Interviewer: What is the target, and where does the binder sit?

Designer: It is a putative N-acetyltransferase from Nocardiaceae. The site combines helices, strands and loops, with hydrophobic patches bordered by charged side chains. Our three-helix, 67-residue minibinder lies across it. All structures and binding effects here are computed, not measured.

Interviewer: The target sequence is: MSVREAGPADAHRVADLAALTFPLACPPGTQPGDIETFISNVLSAKHFETYIVDPNRTVLLDESAEAQVLGYAMLVFGTPTDSGIRSALSHEPTVEISKLYVRPTEHGGGVAARLMTSALDSARRHGCRGAWLGVNQQNVRAQKFYAKHGFEIAGTKTFVVGDRTHDDYVMQVQL

The starting binder is: GDSDDDDDEFEFLMNEAGLSDEEREEVKDAFDEFLKFYERNGGLIFDKFELFMFVIAIVKARNKRRQ

Here is the predicted structure of the unmutated complex.
């Protein structure tokens, strides 16, 4: 098992993993047909190819010995445009860890830890002095995982959808 | 802190979908519910825009079935 960078030929494999992980975000009353339609039409290989070919992004895959994708992570390099995030961060150049998805059968098996370790190693190779992410303030499980990898709360971030406010922490780690 | 890019993207997605005022309210409520569920069960970093696009798709599919 190893973590490697994805190329465009991997897009369909990342899409297949998204199809396995996305339903976990859906409450039990969600129509299975709606989930399937969305996966097929939106979380497509073409969708993931746009991320893979983006020079400011890196997609990392954790693979089994049988070349099955067990999880993926996405890095977004560059200075955040949000001034609140920029002012919270202490280490530049920086990278956002913007996605971290793990195959359901692999939860607790070290996939997330391997992807995070490789993401931070990739960030160091790109010359980053820090890495950051946003996490909902109520998601204590994820916050504990990030803390194990050296992330600390650096600030807060609010995003608004209509009149609904959602509160994140900005967490960062020195590399 | 609020991100102008994030807020603009949510608005862009709703505009591209052509949502009515009633559908916009339904999307906002459903997205809040999906985020709460995901936080309890989804674990790590998720793409909130992918989830938002899905909530839009659900609301539109439900309304089409009611017609």
């Amino acid at each position: 098992m190893s973590v490697r960078e994805a190329g465009p030929a991997d897009a369909h494999r990342v899409a297949d993993l998204a199809a396995l992980t996305f339903p976990l975000a859906c409450p039990p009353g969600t129509q299975p047909g709606d989930i399937e339609t969305f996966i097929s039409n939106v979380l497509s290989a073409k969708h993931f190819e746009t991320y893979i070919v983006d020079p400011n992004r890196t997609v990392l895959l954790d693979e089994s010995a049988e070349a099955q994708v067990l999880g993926y992570a996405m890095l977004v390099f560059g200075t955040p445009t949000d001034s609140g995030i920029r002012s919270a961060l202490s280490h530049e150049p920086t990278v956002e860890i913007s996605k971290l998805y793990v195959r359901p059968t692999e939860h607790g098996g070290g996939v997330a830890a391997r992807l995070m370790t490789s993401a931070l190693d990739s960030a160091r190779r790109h010359g980053c002095r820090g890495a950051w992410l946003g996490v909902n303030q109520q998601n204590v499980r994820a916050q504990k995982f990030y803390a194990k990898h050296g992330f600390e709360i650096a600030g807060t971030k609010t995003f608004v959808v209509g009149d609904r406010t959602h509160d994140d922490y900005v967490m960062q780690v020195q590399l | 802190g609020d991100s102008d890019d994030d807020d603009d993207e949510f608005e862009f997605l709703m505009n591209e979908a052509g949502l009515s005022d009633e559908e916009r309210e339904e999307v906002k409520d459903a997205f809040d519910e999906f985020l709460k569920f995901y936080e309890r069960n989804g674990g790590l970093i998720f793409d909130k825009f992918e989830l938002f696009m899905f909530v839009i798709a659900i609301v539109k599919a439900r309304n089409k079935r009611r017609q």

What happens with the binder swaps D32L, F37Y and E50M?

Designer: D32 forms a salt bridge with target R164, and F37 rests on target A25 through P28. E50 pairs with target K99 and hydrogen-bonds to H47 and Y101. The modelled interaction gets weaker, and the variant cannot be placed reliably. Losing those polar links may be responsible, but no swap is isolated.

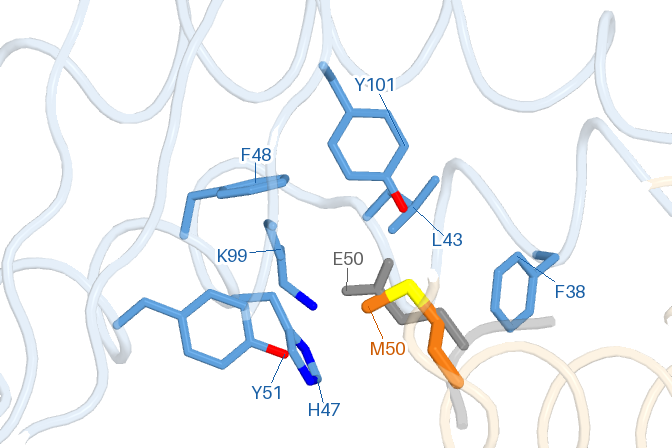
E50M near target H47, K99 and Y101, with the old side chain gray, the new one orange and target residues blue. Throughout, dashed lines are the polar contacts of just the one model drawn; the description keeps to bonds found in a majority of the models.

Interviewer: What about S3N with I45F?

Designer: S3 grazes target D82 and K157, while I45, in the binder's loop, nestles against target I97 through L100, L133 and Y146. The prediction is essentially unchanged, so the starting design stays. N3 brushes D82, and F45 meets target K99 through Y101, perhaps trading one hydrophobic fit for another.

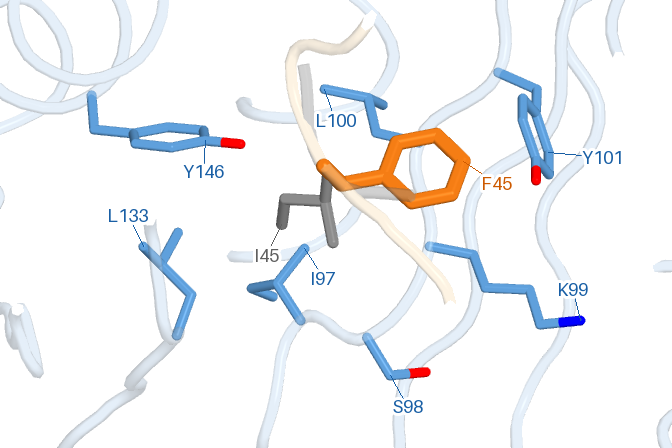
I45F beside target I97 through Y101, L133 and Y146.

Interviewer: And E39R, I45L and L51F together?

Designer: E39 hydrogen-bonds to target N136, I45 occupies that same pocket, and L51 touches target F22. The modelled interaction holds level, and nothing is kept. R39 and F51 retain those neighbours, while L45 only skims target Y101.

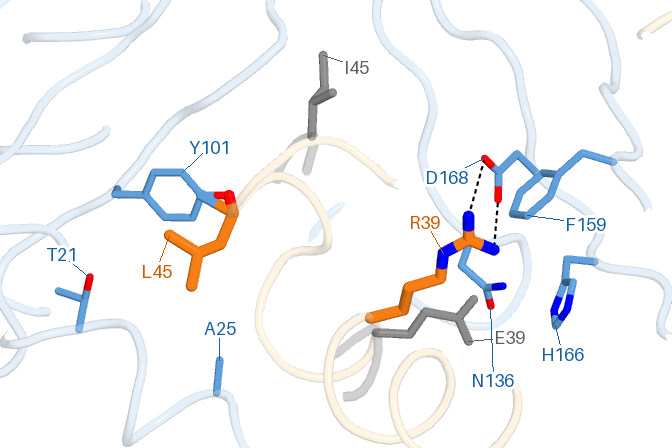
I45L and E39R near target Y101 and N136, with the old binder laid onto the new pose.

Interviewer: How do D7E and D32N fare?

Designer: D7 hydrogen-bonds to the backbone of target V160, and D32 pairs with target R164. The modelled interaction gets stronger, making this the best design so far. E7 keeps its bond and also leans on V160. N32 lies against R164 and hydrogen-bonds to the target's V161 backbone and H166. An amide can donate hydrogen bonds that a carboxylate cannot, which may matter, though either swap could contribute.

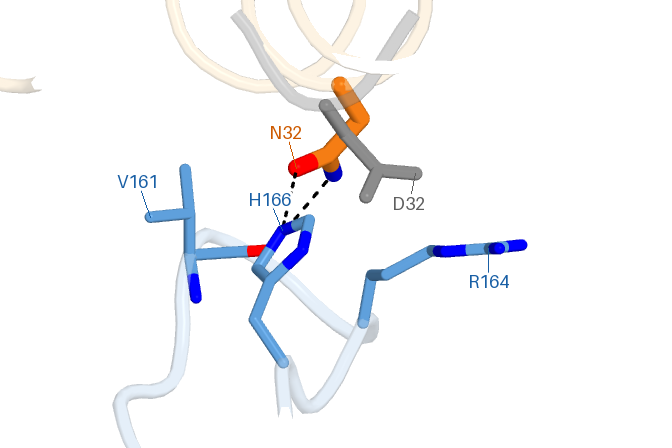
D32N among target V161, R164 and H166.

Interviewer: From there, what does F10L do?

Designer: F10, on the first helix, contacts target F159 and V161. The swap is expected to hurt and is dropped. L10 reaches only F159, suggesting that leucine is too small to span both.

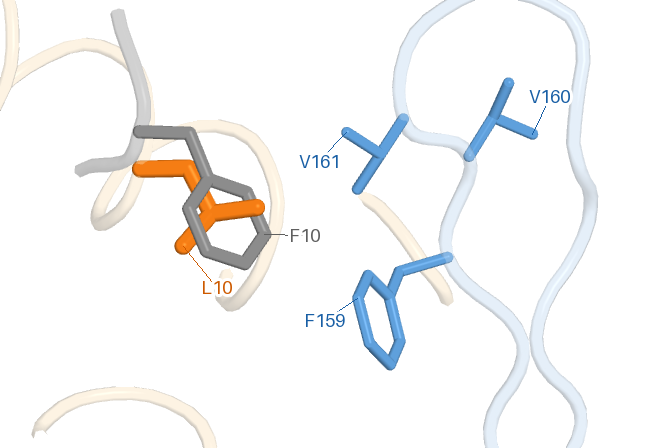
F10L beside target F159, V160 and V161.

Interviewer: What about F37Y alone?

Designer: F37, on the second helix, covers target A25, C26, P27 and P28. Predicted binding stays about the same, so F37 remains. Tyrosine covers the same stretch, its hydroxyl apparently adding little.

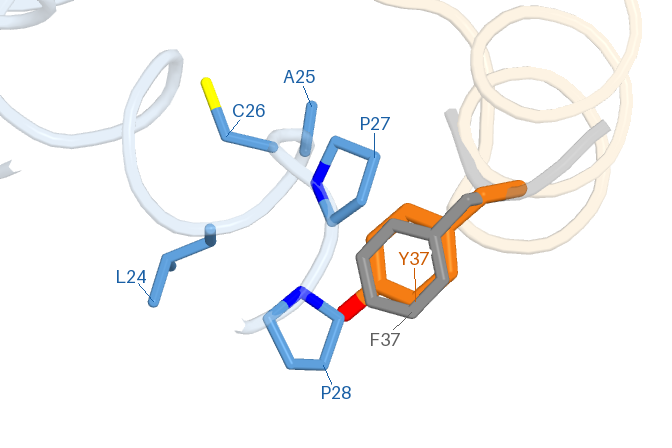
F37Y against target L24 through P28.

Interviewer: And I45L alone?

Designer: In the model of the best design so far, I45 sits differently, just brushing target K99 and Y101. The swap is expected to make little difference and is not kept. L45 rests on Y101, plausibly an even exchange at a loosely seated position.

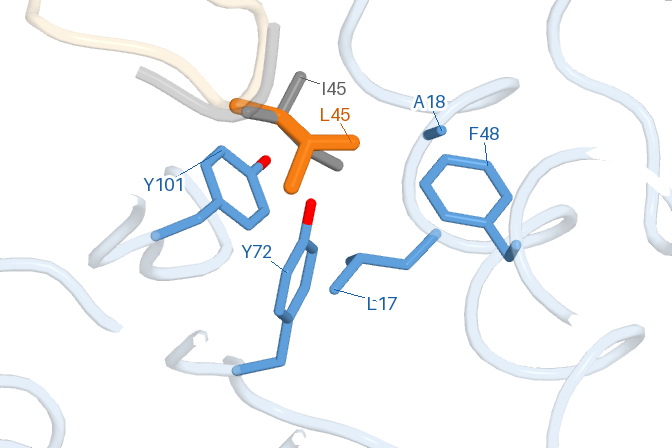
I45L near target L17, A18, Y72 and Y101.

Interviewer: What comes of F31W, I45V and R65T?

Designer: F31 contacts target V161, I45 remains loosely seated, and R65 forms a salt bridge with target D34. The modelled interaction gets much weaker, with no dependable placement, so all three are discarded. Tryptophan might crowd V161, and threonine cannot supply the salt bridge, but the causes cannot be separated.

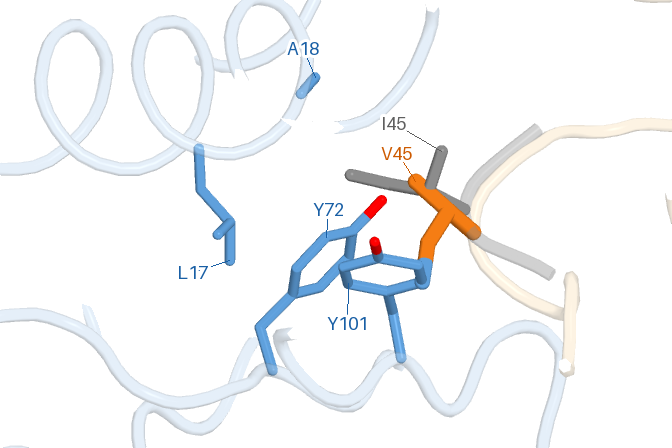
I45V near target L17, A18, Y72 and Y101.

Interviewer: How about N32S?

Designer: N32 hydrogen-bonds to the target's V161 backbone and H166. This swap is expected to hurt, so asparagine stays. The variant's position is uncertain, but serine may be too short to link both partners.

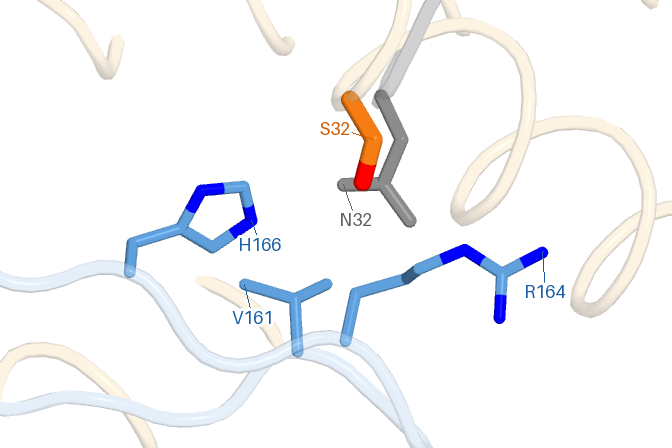
N32S among target V161, R164 and H166.

Interviewer: What does F37I do?

Designer: F37 still lies along target A25 through P28. The modelled interaction hardly changes, and F37 is retained. I37 only grazes A25 and P28, while binder I58 and R65 gain contacts with target T30 and Q31, possibly compensating.

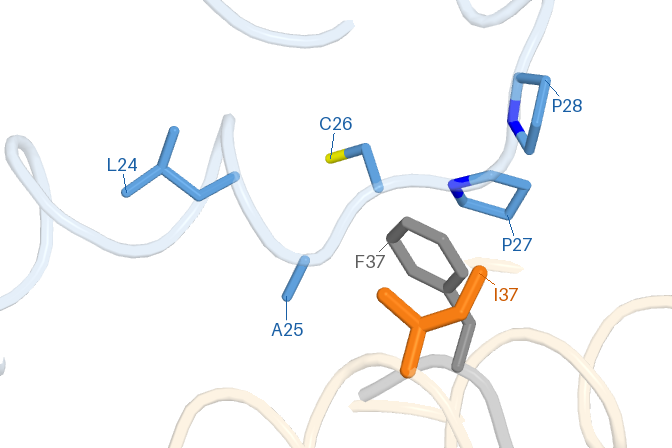
F37I against target L24 through P28.

Interviewer: And G1S, E39Q and L44Y?

Designer: G1 has no lasting target contact, E39 now just skims target N136, and loop residue L44 brushes target L100 and Y101. Together the swaps are expected to help, and all carry forward. S1 stays free, Q39 settles against N136, and Y44 reaches target L100, V102, A112 and F145. The larger ring probably fills that hydrophobic pocket better, though this variant cannot apportion credit.

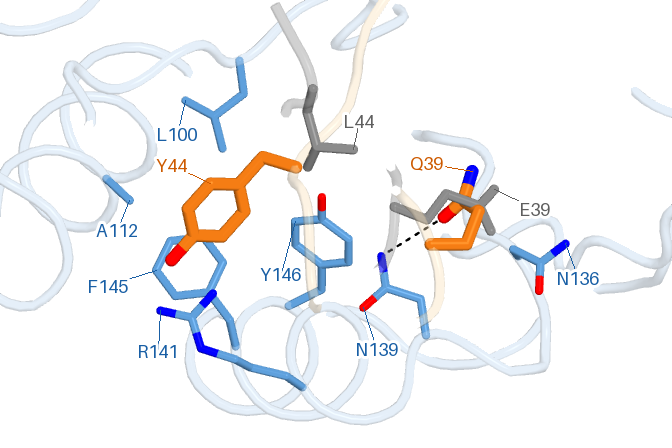
L44Y and E39Q near target L100, A112, N136 and F145, with the old binder laid onto the new pose.

Interviewer: What does F10L do in this new background?

Designer: F10 still spans target F159 and V161. Again the modelled interaction gets weaker, so F10 stays. L10 merely grazes V161, and binder Y44 and I45 lose contacts with target L100. The ring may help seat the binder as a whole.

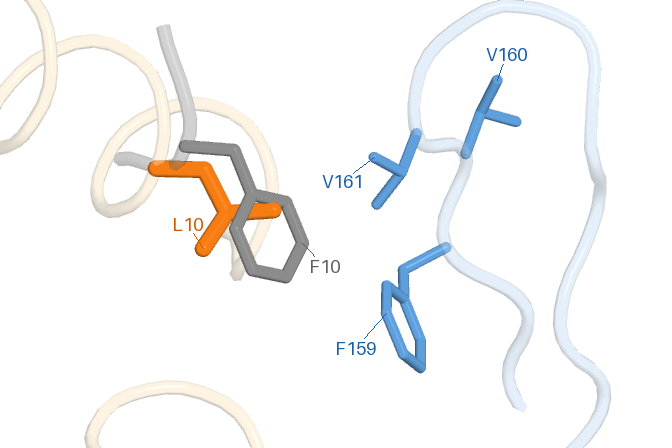
F10L beside target F159, V160 and V161.

Interviewer: What about K36D?

Designer: K36, on the second helix, sits near target R164, and both are positive. The modelled interaction gets stronger, and D36 is kept. It forms a salt bridge with R164, so repulsion probably gives way to attraction. The backbone of binder I45 also gains a hydrogen bond to target Y146.

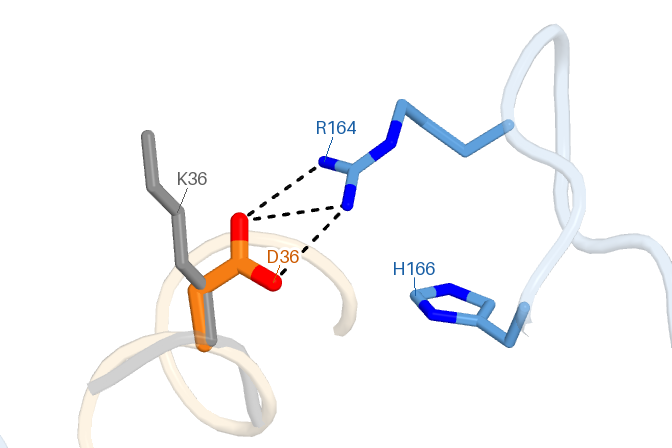
K36D near target R164 and H166.

Interviewer: And Q39E?

Designer: Q39 touches target N136 and hydrogen-bonds to N139. Restoring glutamate is expected to hurt badly, so Q39 remains. E39 keeps the bond, but binder G43 loses its own to N139, and Y44 loses touch with target V102 and A112. In this background, a negative charge here may unsettle the neighbouring loop.

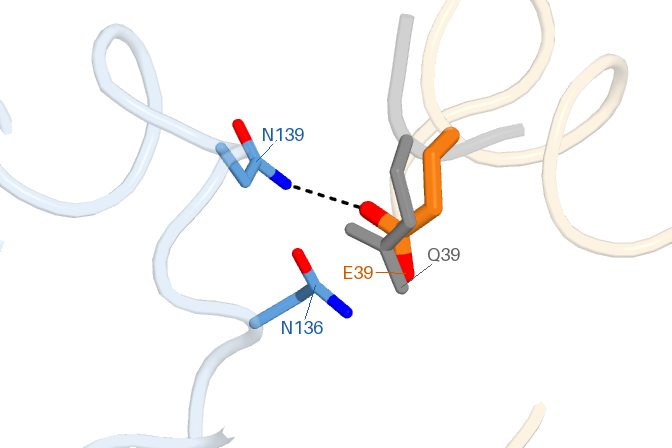
Q39E beside target N136 and N139.

Interviewer: How does L35Y fare?

Designer: L35, on the second helix, lies against target F159 and H166. With tyrosine the modelled interaction gets stronger, giving a new best design so far. Y35 keeps both contacts, adds target N136 and hydrogen-bonds to target D168. A ring tipped with a hydroxyl seems to suit this partly polar spot. Binder D36 and Q39 also pick up target Q138.

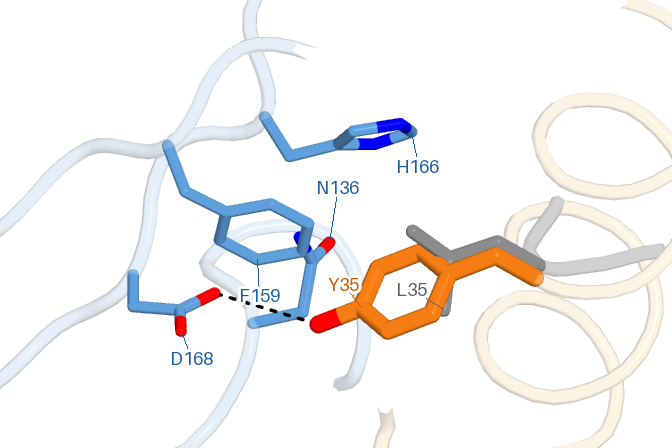
L35Y among target N136, F159, H166 and D168.

Interviewer: What about E7Q?

Designer: E7 leans on target V160. Predicted binding is about level, so E7 stays. Q7 hydrogen-bonds to the V160 backbone, while binder Y44 loses a bond to target R141. The charge at position 7 appears to matter little.

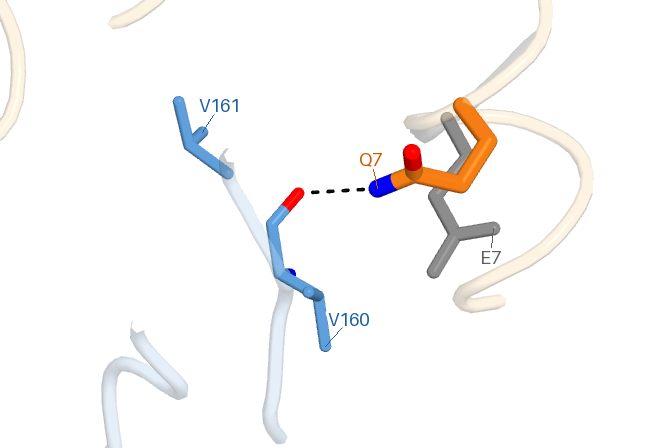
E7Q beside target V160 and V161.

Interviewer: Which design is best overall?

Designer: The one carrying G1S, D7E, D32N, L35Y, K36D, E39Q and L44Y. Its modelled interaction is far stronger than the starting design's, and its interface is predicted with confidence.

Its sequence is: SDSDDDEDEFEFLMNEAGLSDEEREEVKDAFNEFYDFYQRNGGYIFDKFELFMFVIAIVKARNKRRQ

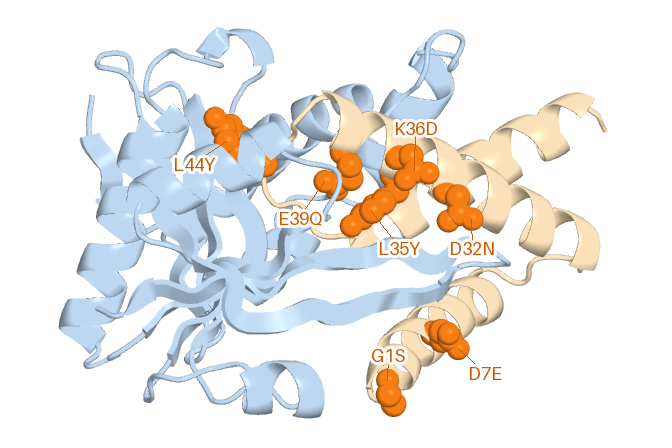
The final complex, with the target pale blue, the binder pale orange and side chains that differ from the start as orange spheres.

Interviewer: What does this target want from a binder?

Designer: Along the target's F159 to D168 stretch, the predictions favor phenylalanine at binder position 10, asparagine at 32, tyrosine at 35 and an acid at 36 facing target R164. They also favor neutral glutamine at 39, beside target N136 and N139. In the loop, Y44 and a hydrophobic residue at 45 occupy the pockets around target L100, although Y44 is never assessed alone. Binder E50 and R65 supply salt bridges, and F31 covers target V161, but their individual worth is unresolved. Binder positions 7, 37 and 45 tolerate some variety.

The predictions argue against shrinking F10 to leucine or N32 to serine, placing lysine at 36, or returning glutamate to 39 once the loop is seated.